The target is the conjugative transfer protein MobI(A/C) from an unclassified Salinisphaera.

Target sequence: MTNTPNNTLDNDALHEVIQTIDKSLDDCFEQAKQLAQEFTDFRLLSLNDRPTMDMLWLMLYVNRRPDGTIYIYWRRARNSYVRDGAKRVISDHLPKPRSGPYRPSTLKSHSPPWSHETVLDTEVKAQHIRESAAALNTARRALLAVTPDLSHEDSED

Starting minibinder: EEEEEEEEEEEERMFERLSRLYDRLLPLIDRFSAEGLPGNRPIIEALQLARRALARSLARFSFFFFR

Modelled complex:
Amino acid sequence: MTNTPNNTLDNDALHEVIQTIDKSLDDCFEQAKQLAQEFTDFRLLSLNDRPTMDMLWLMLYVNRRPDGTIYIYWRRARNSYVRDGAKRVISDHLPKPRSGPYRPSTLKSHSPPWSHETVLDTEVKAQHIRESAAALNTARRALLAVTPDLSHEDSED
Amino acid sequence: EEEEEEEEEEEERMFERLSRLYDRLLPLIDRFSAEGLPGNRPIIEALQLARRALARSLARFSFFFFR
């Protein structure tokens, strides 16, 4: 009790900021999952009235690593055969620059023209989420390094 | 149109969330700085780094980004 008032309040304030960051990262992940679901709904609704060569085979995926990093990435279906919606899909990652969004030309070359506006708009939104999450993770790591009670979080690959 | 309004609302919520966090960091920097303790330097540097990272993200939501 003797040496804690200022130090305790300062540590509590740092803990509250870290908790706010963690909640914000959870919200980023949920927003990314919702974005991916909306793209999936768009893709599936658009397939029913089109020849196979005009179908949209891009898919947006969202994963979160144990360290909290959020990955939002495009895959392209390469081999799928369909039996009334029951299918096995083999897909590959699309190339992405080390930093920044997927190039519009890469996304356009793997999608039919009718879908380009939606595909590019989706990537714009994904990039905003990636940048927000990256900023939050940078802030989180920096604060954890100076907040002893929280620096021993487990992290496994 | 409803989908467009919902997406704009989600983007505004993210901007507001990041802005509030960005704004909360400055008083903390000021508090640790005002204490004058040498041991606070790493804390102040971490808060400044966090604030700069958030500023980069916020710049993408700025009024000029609408253009």

Every structure and binding outcome here was computed, and none was measured.

Consider L28I, in the binder's first helix. Relative to the starting design, this mutant's predicted affinity was lower. The leucine had only grazed target A13 and V17, and with isoleucine the binder could no longer be placed reliably. Isoleucine is just as greasy but branches closer to the backbone, so shape may have mattered, though such light contacts hardly explain the loss.

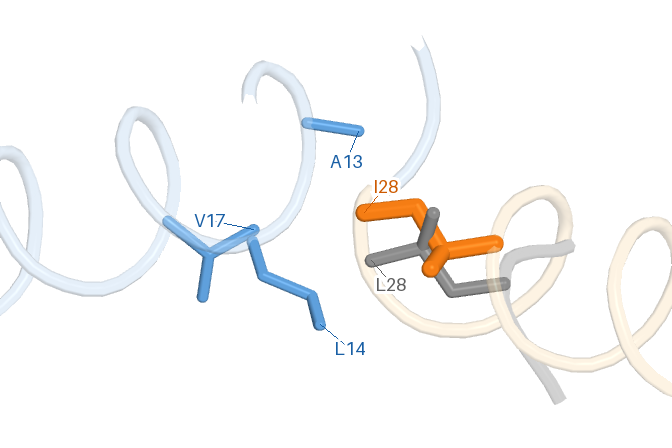
Binder mutation L28I beside target A13, L14 and V17, with the old side chain in gray, the new one in orange and target residues in blue. The close-ups each come from a single predicted structure, whose polar contacts are dashed; some don't hold up in repeat predictions, and the text doesn't count them.

In silico, L18A weakened binding. Binder L18, also in the first helix, had rested against target L136, and the alanine mutant had no dependable bound structure. Trimming leucine to a methyl group probably removed useful hydrophobic bulk, whether at the interface or between the binder's own helices. The starting design remained the incumbent.

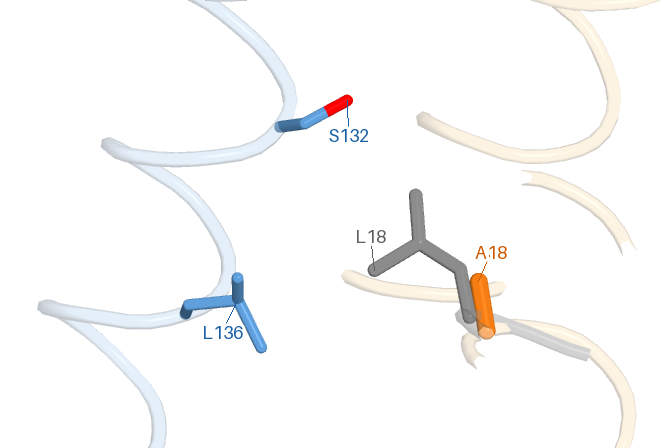
L18A with target S132 and L136, the mutant overlaid on the earlier design's pose.

The predicted effect of R60I on binding was positive. In the binder's second helix, the arginine had lain against target E131 and formed a salt bridge with it. Isoleucine gave up the charge pair but kept touching E131 and added target H128. An exposed salt bridge competes with water and is often worth little, so a compact nonpolar group against these side chains may have been the better trade.

The first helix also settled differently. Binder R17 picked up target T20 and K23, binder L21 exchanged target I21 for V17, binder L18 left target L136, and binder E7 lost its salt bridge to target K125. The gain therefore need not have been purely local. This mutant became the incumbent.

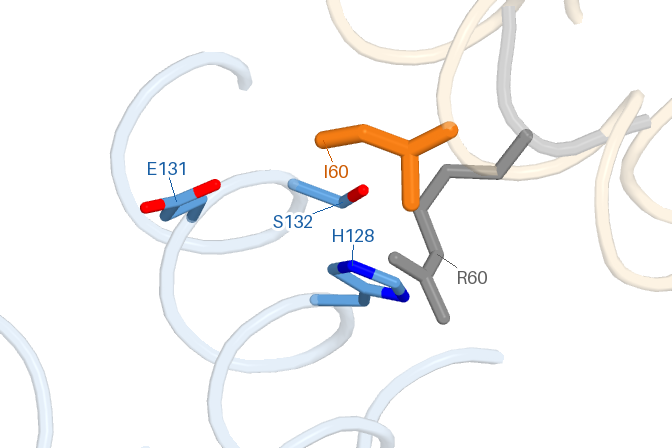
R60I with target H128, E131 and S132, the old binder overlaid on the new pose.

With F32N and F63L together, modelled binding worsened sharply. Binder F32, in the first helix, had covered target D10 and L14, while F63, in the second, had leaned on target H128. No trustworthy pose emerged for the double mutant. Replacing a ring with a small polar amide plausibly left target L14 less well covered, but the other ring was lost at the same time, so neither mutation could be blamed alone. Both were dropped.

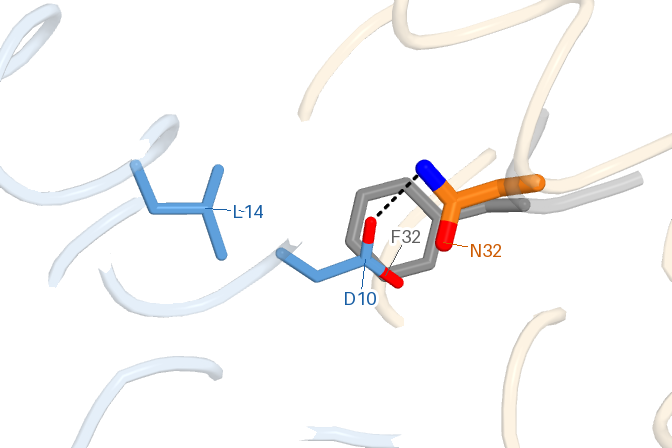
F32N with target D10 and L14.

Looking at R31N, the computed verdict was neutral. The arginine, in the binder's first helix, had made a salt bridge with target D10, whereas asparagine found no lasting partner. Elsewhere, binder L18 came against target S24. The bridge seemed dispensable, as charge pairs at the wet edge of an interface often are, and the incumbent kept its arginine.

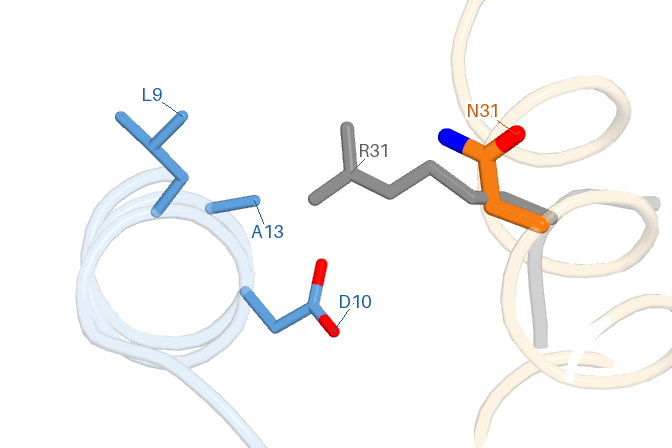
R31N with target L9, D10 and A13.

Consider F61K, in the second helix. Against the incumbent, predicted affinity fell. The phenylalanine had been lying against target Q31, and the lysine mutant's placement was too uncertain to read contacts from. A flexible, charged chain was presumably a poor substitute for a flat ring that could shield its surroundings from water. It was not kept.

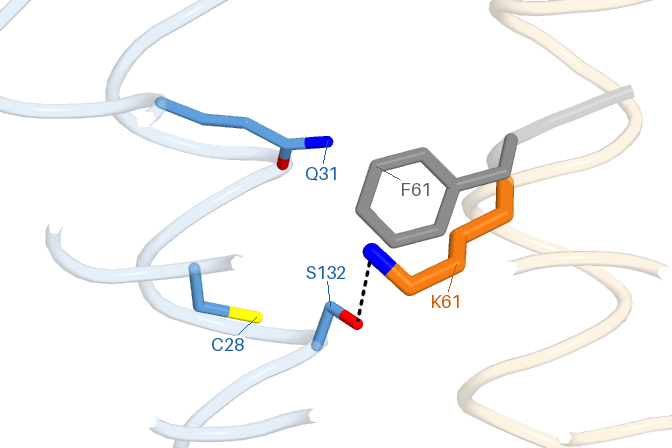
F61K with target C28, Q31 and S132.

In silico, the pair E10Q and S57V raised affinity by a wide margin. Binder position 10, in the first helix, had no persistent contact with the target as either glutamate or glutamine. In the second helix, S57 had only brushed target S132, whereas valine sat against both S132 and L136. Binder L18 also gained target S24, and binder F61 eased away from target Q31.

Valine offered the more visible explanation, since it put a nonpolar branch against a leucine where there had been a small hydroxyl. Still, removing a charge from the binder's very acidic N-terminal stretch could also have helped, and the two mutations were not tested apart. Both went into the new incumbent.

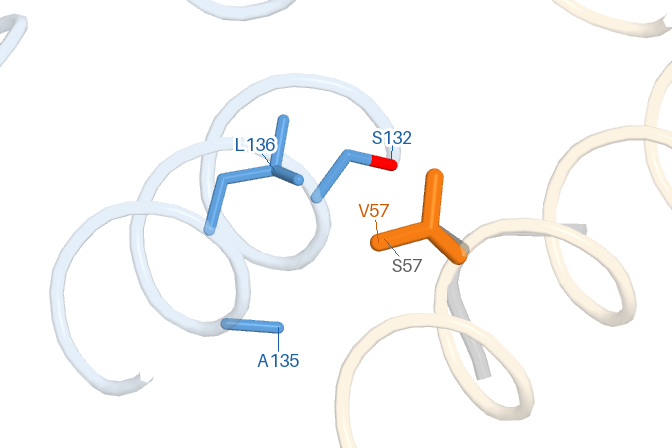
S57V with target S132, A135 and L136.

The effect of A53E on predicted binding was positive. Alanine at this second-helix position had reached only target A135, while glutamate extended across A135, T138 and A139. No salt bridge appeared, so the benefit probably came from length. Glutamate's methylene groups can cover small residues while its carboxylate stays in water, and it sits comfortably in a helix. A53E was carried forward.

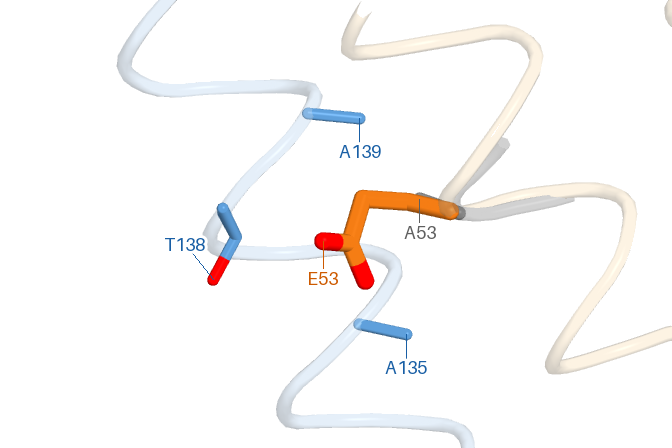
A53E with target A135, T138 and A139.

Modelled binding with R31S held about level. Like asparagine before it, serine gave up the salt bridge to target D10 and made no consistent contact in its place. That strengthened the case that binder position 31 contributed little through its charge. The incumbent was unchanged.

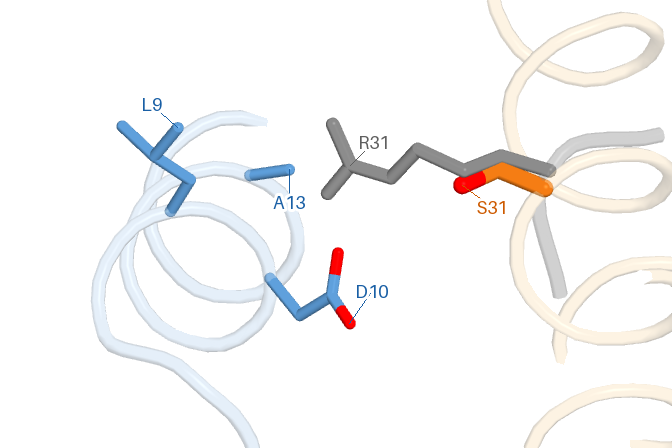
R31S with target L9, D10 and A13.

Looking at E7D with R31I, both in the first helix, the predicted verdict was unfavorable. Binder E7 had lain along target Q34 and hydrogen-bonded to it, despite sitting near the like charge of target E38. Aspartate, one methylene shorter, lost its hold on the target, and isoleucine at 31 lost the bridge to target D10.

Since that bridge had already been removed without apparent cost, suspicion fell on the shortened residue 7. However, an isoleucine left facing solvent could carry a penalty that asparagine and serine did not, so the cause stayed unresolved. Neither mutation was retained.

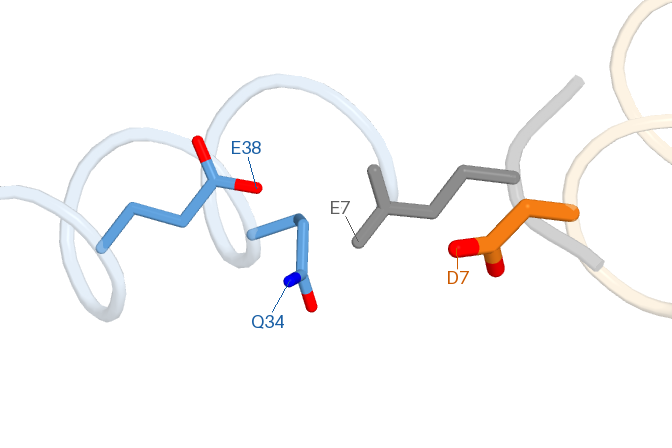
E7D with target Q34 and E38.

Consider F61Y. Relative to the incumbent, computed affinity was neither clearly raised nor lowered. By this stage binder F61 only skimmed target Q31 and S132. Tyrosine made fuller contact with Q31 and hydrogen-bonded to it, yet the new bond may only have replaced bonds to water. Alongside the earlier lysine result, this suggested that the ring mattered more than any polar group on it. Phenylalanine stayed.

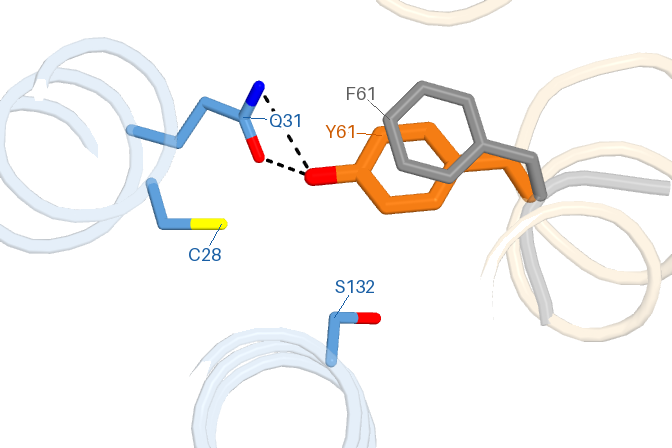
F61Y with target C28, Q31 and S132.

In silico, R17L combined with A46Y lowered affinity severely. Binder R17, in the first helix, had stretched along target T20 and K23, tolerating the lysine's like charge while forming a hydrogen bond to S24 and a salt bridge to D27. Leucine kept only T20. In the second helix, A46 had nestled against target A142, L143 and V146. Tyrosine kept A142 and V146 but exchanged L143 for A145.

Binder L21 and L49 gained contact with target I21 and A142, respectively. Meanwhile binder F32 and I43 both lost target L14, and binder E35 moved away from target D10. The large ring may have pried that end of the interface open, but the loss of arginine's polar contacts was an equally plausible cause. The pair was discarded.

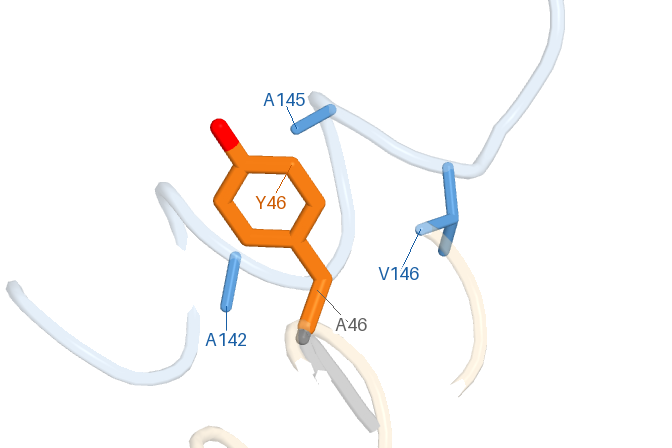
A46Y with target A142, A145 and V146, the old binder overlaid on the new pose.

The predicted effect of E53P was strongly negative. Proline still touched target A135 and T138 but lost A139, and over in the first helix binder L25 lost target V17. Reduced reach seemed insufficient as an explanation, because alanine had served here while touching only A135. More likely, proline's missing backbone hydrogen-bond donor distorted the middle of the second helix and disturbed the wider fit. Glutamate stayed.

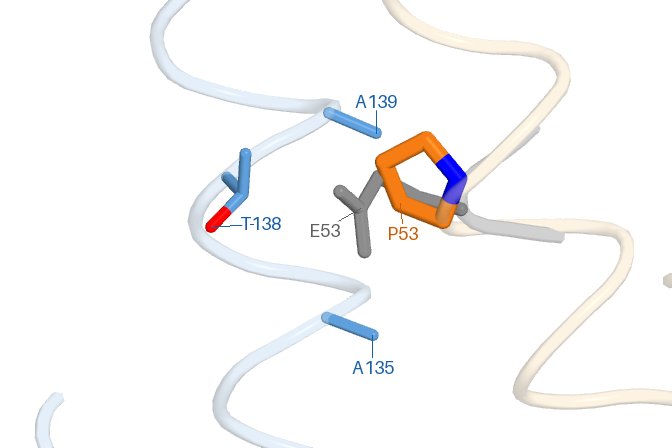
E53P with target A135, T138 and A139.

With F64L, modelled binding was essentially unchanged. Near the end of the binder's second helix, the phenylalanine had rested on target K125. Leucine lay against target H128 instead, and binder E11 gained contact with target Q31. This peripheral position apparently accepted either hydrophobic side chain, and the incumbent stood.

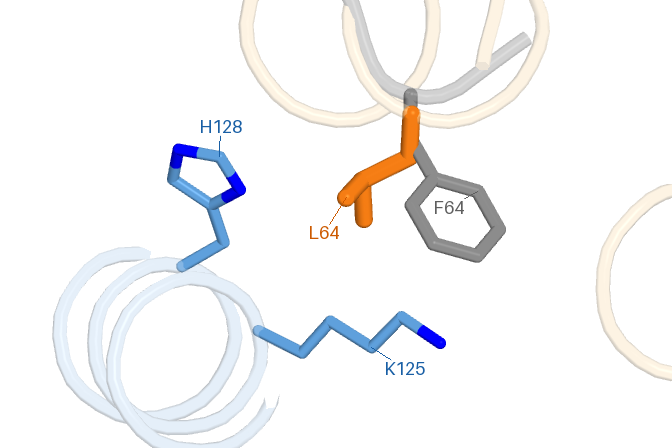
F64L with target K125 and H128.

Looking at S19T with V57A, the computed verdict was unfavorable. Binder position 19, in the first helix, stayed clear of the target as both serine and threonine. At position 57, alanine kept target L136 but lost S132, and binder M14 shifted from target S24 toward Q31. This fitted the idea that valine filled its space better than the smaller alanine or serine. Again there was a second mutation, though, and threonine could have cost some helix stability. Neither was adopted.

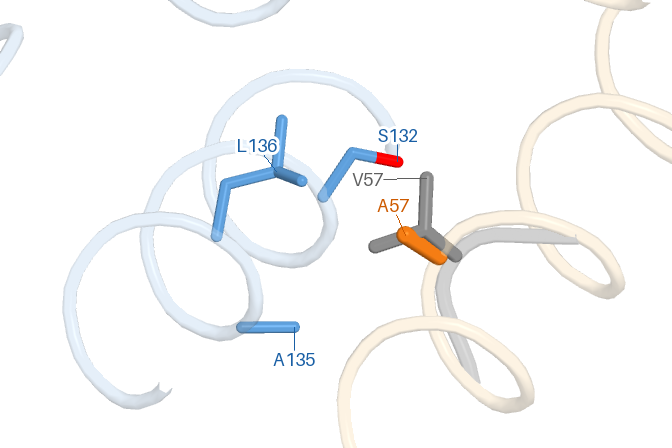
V57A with target S132, A135 and L136.

Consider L25K, in the first helix. Compared with the incumbent, predicted affinity dropped steeply. The leucine had sat against target V17, whereas lysine abandoned it for a salt bridge with target E16. Binder F32 and I43 both lost target L14, and binder E35 drew away from target D10, as they had in the R17L/A46Y mutant. The new charge pair apparently could not repay the loss of hydrophobic packing, and the mutation was rejected.

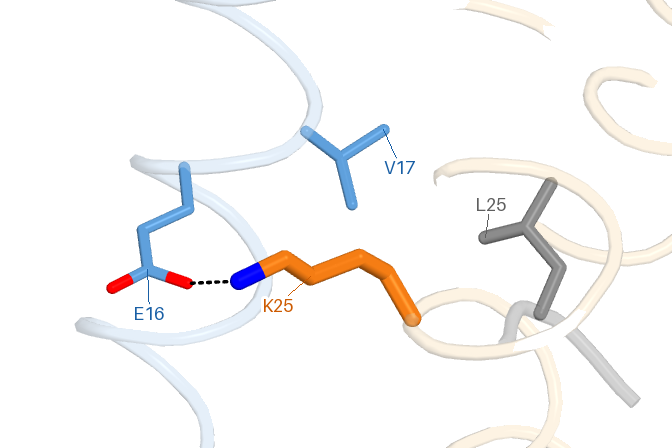
L25K with target E16 and V17, the old binder overlaid on the new pose.

The best design overall was the incumbent established by A53E, carrying E10Q, A53E, S57V and R60I. It was predicted to bind far better than the start, with a confidently modelled interface.

Final sequence: EEEEEEEEEQEERMFERLSRLYDRLLPLIDRFSAEGLPGNRPIIEALQLARRELARVLAIFSFFFFR

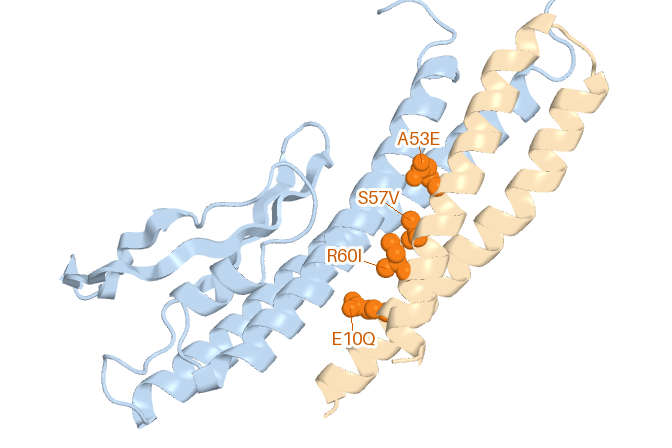
The whole final complex, with the target in pale blue, the binder in pale orange and the side chains that differ from the start as orange spheres.

For this target, the predictions favor two intact helices presenting well-fitted, mostly nonpolar side chains. On the binder's first helix, that means leucine at 25 against target V17, leucines at 18 and 28, and probably phenylalanine at 32 over target L14. On the second, they favor a long side chain such as glutamate at 53 across target A135, T138 and A139, isoleucine at 60 against target H128 and E131, and an aromatic ring at 61. Valine at 57, against target S132 and L136, came with the largest predicted gain, though only in company with glutamine at 10.

Paired mutations also suggest, less firmly, keeping binder E7 for target Q34, binder R17 for target S24 and D27, and a small residue at 46 facing target A142, L143 and V146. Binder position 31 tolerated small polar residues, and 64 tolerated leucine. The predictions argue against proline within the second helix, lysine in place of the hydrophobic residues at 25 or 61, and giving up close packing for the sake of a salt bridge.